# Refining a minibinder against an Exiguobacterium DUF4275 protein

The starting design is a 63-residue minibinder that lays two helices and an N-terminal loop against its target, a DUF4275 domain-containing protein from Exiguobacterium.

Target: MNPLIERLTAKGVEVTEVEDRGEEARQTWVAHFIRPEQRTRLSPYLWEDIGAETDGCLVGTAAEHAFERAGKWKAMLFFQHSNDVLELDLTQAQPLARKELIVETMDYADIYIVDPAYTWTYVIPHEADWGPYFFTKLRTKGDH

Starting design: VEVFSPEQRERRKRILARRRLIYAALIPALRRAWLAAGGSPDPEEFGLFLNRFFSPLFRRIEP

All structures here, and all verdicts on whether binding rises, falls or holds, are computed rather than measured.

In helix 1, R19 forms salt bridges with target E48 and E127, while R12, I15 and L16 gather around target W130. Helix 2 reaches target Y45 and H81, and the loop sets F4 against target A52, V59 and Y133. Throughout, residues belong to the binder unless marked as the target's.

## Round 1: Y23W + F58V

Y23, in helix 1, rests on target S43, P44 and E48 and hydrogen-bonds to that glutamate. F58, in helix 2, grazes target E127. The variant scores below the starting design and has no reliable pose. Tryptophan may fit the tyrosine's site poorly, though either swap could be responsible.

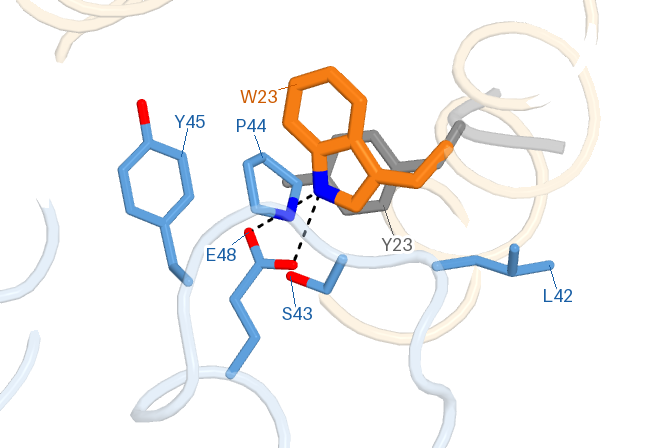
Y23W beside target P44 and E48, with the old side chain gray, the new one orange and target residues blue. Each close-up shows one of several predicted models, with close polar atoms joined by dashes; the description keeps to bonds found in a majority of the models.

## Round 2: V1K + R20S

The terminal V1 has no stable partner, while R20 in helix 1 leans on target T40. This pair is inferior by the score, and its placement is uncertain. Serine may be too short to reach the target loop, but its effect cannot be separated from the lysine's.

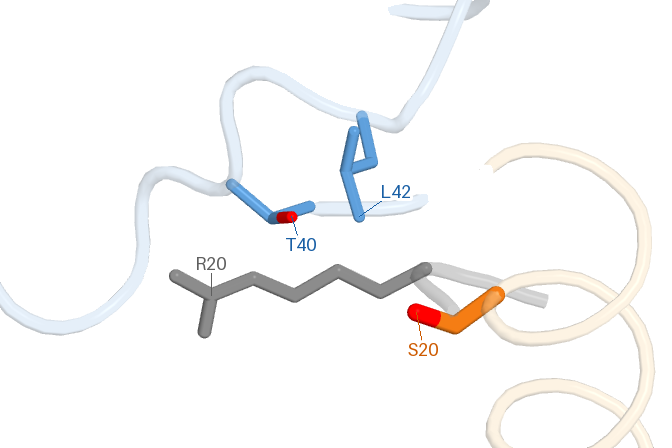
R20S near target T40 and L42.

## Round 3: V1Q

Only V1 changes, at the loop's tip, where it makes no lasting contact. The variant scores far above the starting design and becomes the running best.

Q1 finds no steady partner either. Elsewhere, R12 gains a hydrogen bond to the backbone of target I50, R20 meets target L42, and Y23 meets target Y45. Helix 1 seems better seated, although the contacts do not explain how glutamine brings this about.

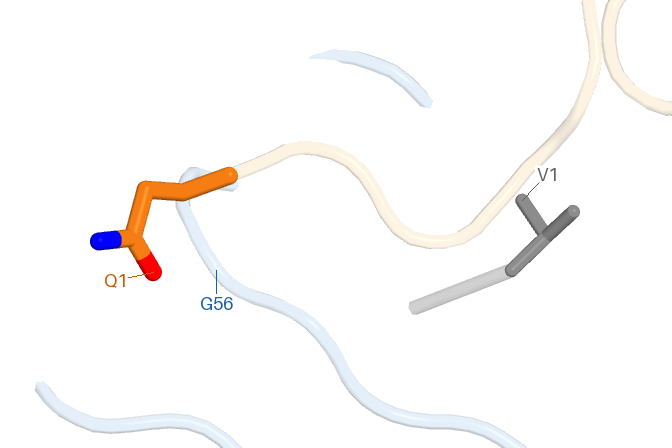
V1Q near target G56, with the old binder laid onto the new pose.

## Round 4: R20K + E44K + G47S

R20 now touches target T40 and L42, bonds to the backbone of target E48 and forms a salt bridge with target D49. In helix 2, E44 contacts target H81, S82 and N83, and the G47 backbone bonds to target H81. The result is a far poorer predicted binder.

K20 retains only target T40, and S47 loses the backbone bond. K44 gains a salt bridge with target D20, apparently too little to offset the lost polar contacts.

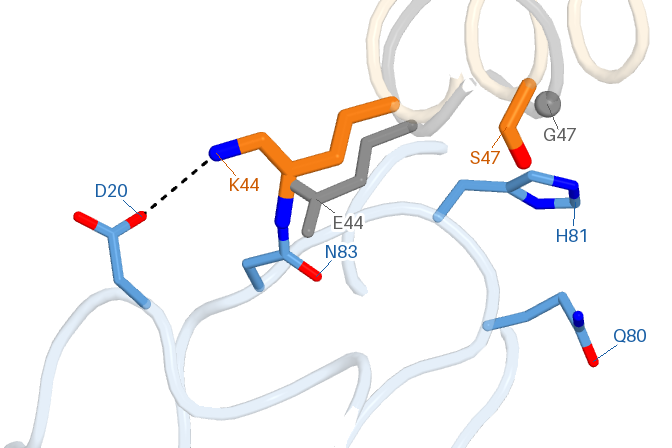
E44K + G47S near target D20, H81 and N83, with the old binder laid onto the new pose.

## Round 5: R12Q + Y23R + L48F

R12 lies on target W130 and hydrogen-bonds to target I50 and Y133. Y23 covers target S43, P44, Y45 and E48, and L48 in helix 2 touches target H81 and D107. By the score, the variant is far inferior, and no dependable pose emerges. Removing both an arginine's hydrogen-bonding head and an aromatic ring may unseat helix 1, though no swap is isolated.

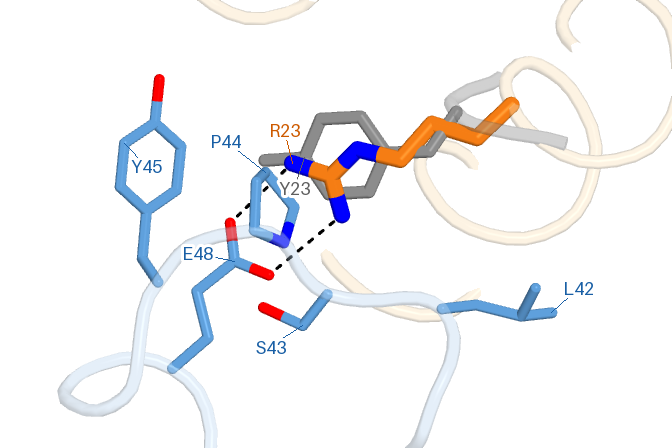
Y23R beside target S43, P44, Y45 and E48.

## Round 6: R12L + N51E

R12 links target I50, W130 and Y133, while N51 in helix 2 hydrogen-bonds to target Y45, H81 and D110. The pair scores far below the running best and cannot be placed reliably. Leucine's side chain makes no hydrogen bonds, and glutamate would bring negative charge near target D110, so both are plausible causes.

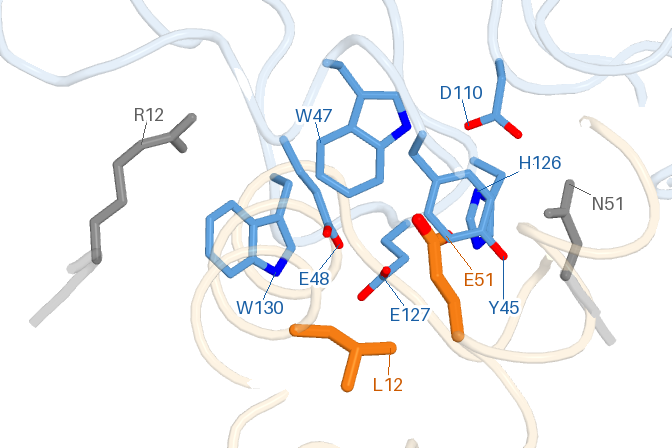
R12L + N51E near target Y45, D110 and W130, with the variant laid onto the earlier pose.

## Round 7: V3L + I27F + E62S

V3 in the loop brushes target C57 and L58, I27 in helix 1 sits on target P44, and E62 in the tail lies near the like-charged target E127. Predicted binding is far poorer.

The binder shifts, with L3 on target G56 and L58 and F27 on target L42. R9 gains a salt bridge with target D55, but R19, R20 and Y23 each lose packing. That disturbance probably outweighs any relief of charge repulsion.

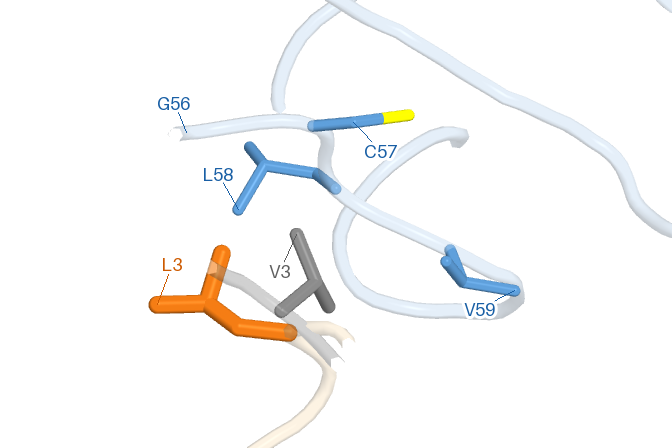
V3L beside target G56, C57 and L58.

## Round 8: V3A + F58Y + E62A

All three positions are peripheral: V3 skims target C57 and L58, while F58 and E62 lie by target E127. The combination is far inferior by the score. It yields no trustworthy pose, and such light contacts do not explain the drop.

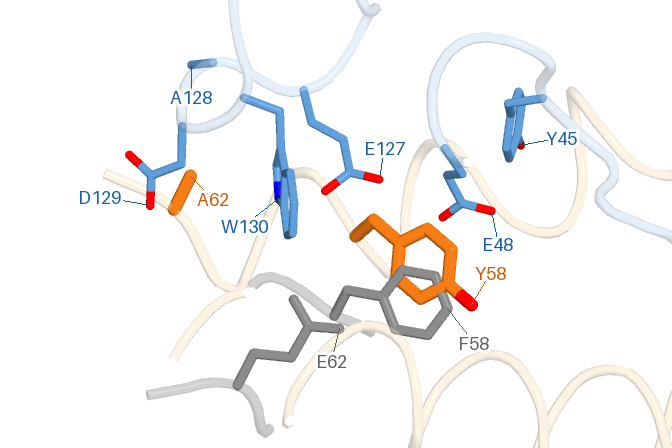
F58Y + E62A near target E127, A128 and D129.

## Round 9: L16P + Y23F + F58M

L16 rests against target E48 and W130, Y23 hydrogen-bonds to the same glutamate, and F58 just reaches target E127. This variant is a much poorer predicted binder, with no settled pose. Proline could distort helix 1 at a contact site, and phenylalanine lacks tyrosine's hydroxyl, but each swap's share is unknown.

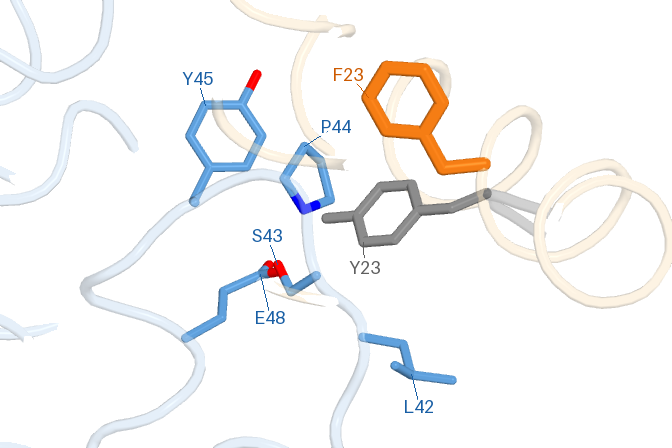
Y23F beside target P44, Y45 and E48.

## Round 10: E2P

In the running best, loop residue E2 has no consistent target contact. The swap scores far below that design.

P2 touches target A62 and V3 reaches target G56, but R19, R20 and Y23 lose their packing on target W130, L42 and Y45, respectively. A stiffer loop may, in this setting, pull helix 1 out of position.

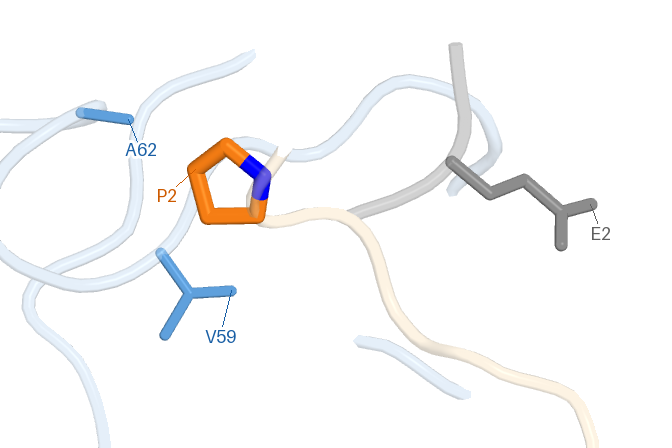
E2P near target V59 and A62, with the old binder laid onto the new pose.

## Round 11: V3T

V3, lightly touching target C57 and L58, becomes a polar residue of similar shape. The score rates the variant inferior.

T3 only skims target G56 through V59. Despite gains elsewhere, including a salt bridge from E44 to target R26, R20, Y23 and I27 each lose a packing contact, which may account for the decline.

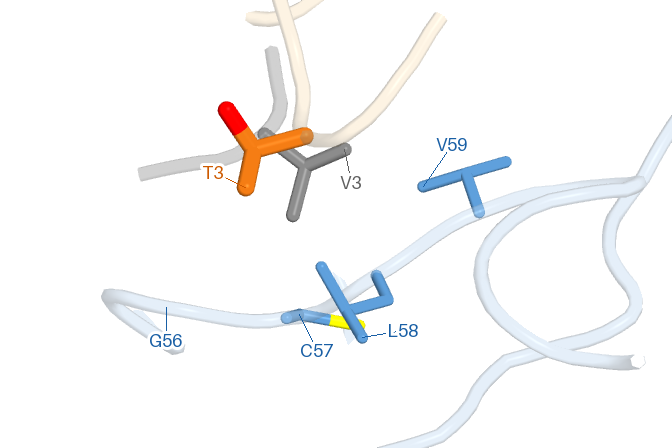
V3T alongside target G56 through V59.

## Round 12: E2P + V3T + P63R

Neither E2 nor the C-terminal P63 holds the target steadily, and V3 grazes target C57 and L58. Together, the swaps give a better predicted binder, and all three enter the running best.

P2 makes a backbone-to-backbone hydrogen bond with target V59, T3 settles on target G56, and R9 pairs with target D55. Some contacts of R20 and R52 disappear, and R63 has no steady partner. Since E2P and V3T each lowered the score alone, the benefit seems to depend on context, and the contacts leave R63's role unexplained.

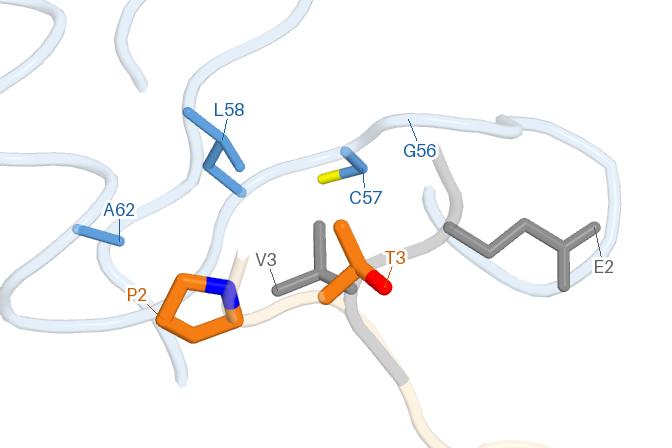
E2P + V3T near target G56, L58 and A62, with the old binder laid onto the new pose.

## Round 13: F4Y

Loop residue F4 nestles against target C57, V59 and Y133. The variant scores about level with the running best, which keeps F4.

Y4 adds a hydrogen bond to target Y133, but R12 loses its own bond to that residue, and L16 and R19 lose contact with target W130. Gains and losses appear to cancel.

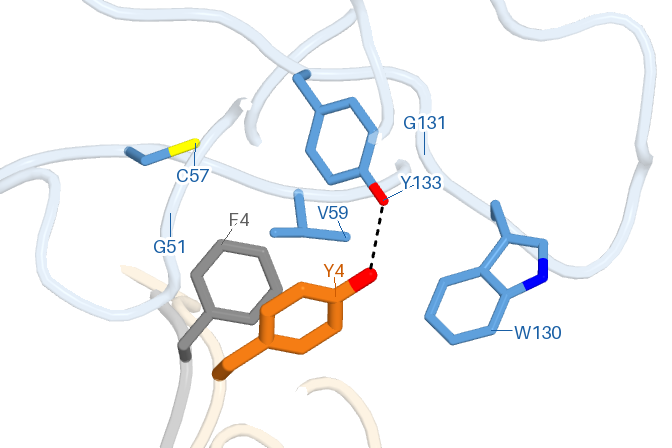
F4Y among target C57, V59 and Y133.

## Round 14: R19Y

From helix 1, R19 bridges target E48 and E127 and lies against target W130. The swap is far inferior by the score and leaves the pose unresolved. Neutral tyrosine cannot form those salt bridges, which suggests that this acidic patch needs a positive partner.

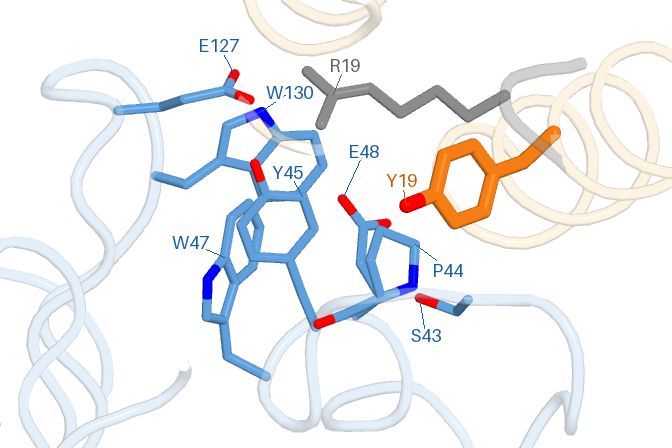
R19Y near target E48, E127 and W130.

## Round 15: P2W + L16K + N51L

P2 bonds to the backbone of target V59, and L16 touches target E48 and W130. N51 hydrogen-bonds to target Y45, H81, D110 and the backbone of target Y108. The variant scores far below the running best, without a credible pose. Leucine cannot sustain the asparagine's polar network, a likely cost, although the other swaps may contribute.

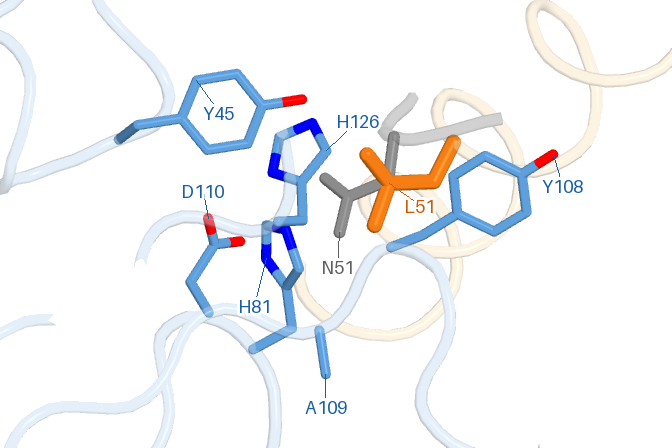
N51L among target Y45, H81, Y108 and D110, with the variant laid onto the earlier pose.

## Round 16: R12K + R19K + E44Q

R12 bonds to target Y133 and the backbones of target W47 and I50. R19 pairs with target E48 and E127, and E44 touches target H81 and S82. These conservative swaps make a far poorer predicted binder.

K12 keeps the bond to target Y133 but loses both backbone bonds. K19 retains the salt bridges without touching target W130, and Q44 bonds to target R26. Charge alone may be insufficient, since arginine's broad, flat head can engage more partners than lysine's amine.

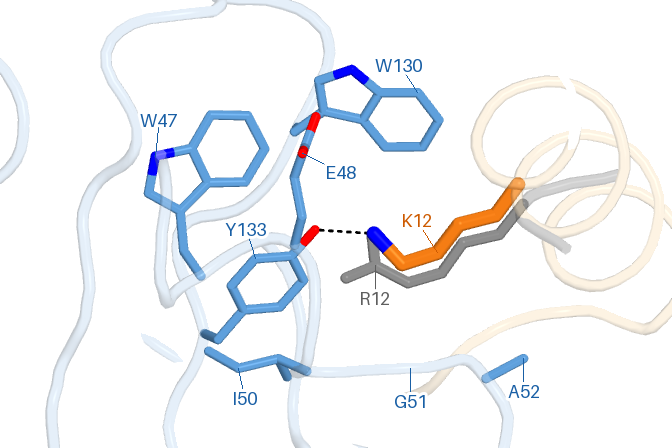
R12K among target W47, I50, W130 and Y133.

## Round 17: A24P + P56A

Neither A24 in helix 1 nor P56 in helix 2 makes a persistent target contact. The pair is superior by the score and becomes the running best.

P24 brushes target L42, R20 regains that residue, and F4 and R12 meet target A52, while T3 leaves target G56. Adding a proline to one helix and removing one from the other may adjust their fit, but neither swap can be credited alone.

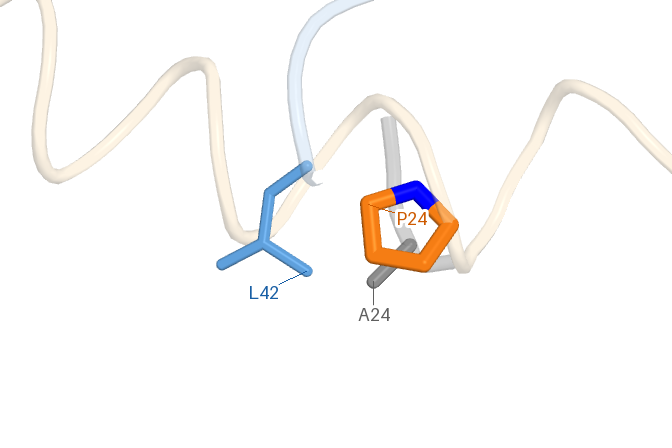
A24P beside target L42.

## What this target wants

The best design overall carries V1Q + E2P + V3T + A24P + P56A + P63R. It scores far above the start, with a confidently predicted interface.

Final design: QPTFSPEQRERRKRILARRRLIYPALIPALRRAWLAAGGSPDPEEFGLFLNRFFSALFRRIER

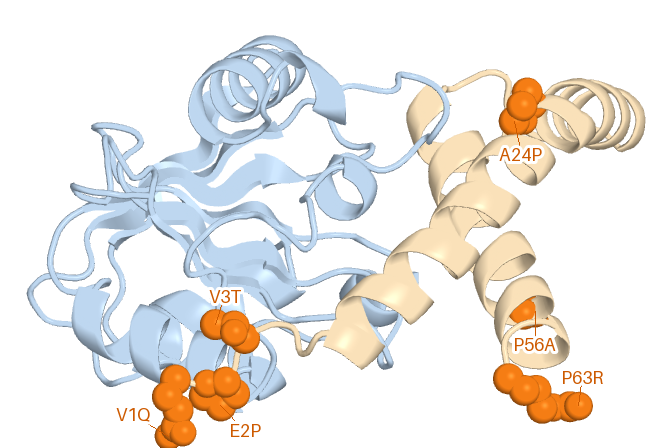
The final complex, with the target pale blue, the binder pale orange and side chains that differ from the start as orange spheres.

The predictions favor an arginine-rich helix 1, with R12 bonding to the target backbone, R19 pairing with target E48 and E127, and R20 with target D49. They also favor nonpolar I15 and L16 against target W130, and a tyrosine at position 23 that both packs and bonds to target E48. Helix 2 appears best served by a neutral, polar N51 and a tiny G47. In the loop, position 4 accepts either phenylalanine or tyrosine.

The predictions discourage removing the charge at position 19 and, on evidence from combined swaps, trading interface arginines for lysines or replacing L16, Y23 or N51. Every computed gain came from positions with little or no direct contact, yet such positions also produced large losses, so peripheral swaps are best judged in combination and by how they seat the core.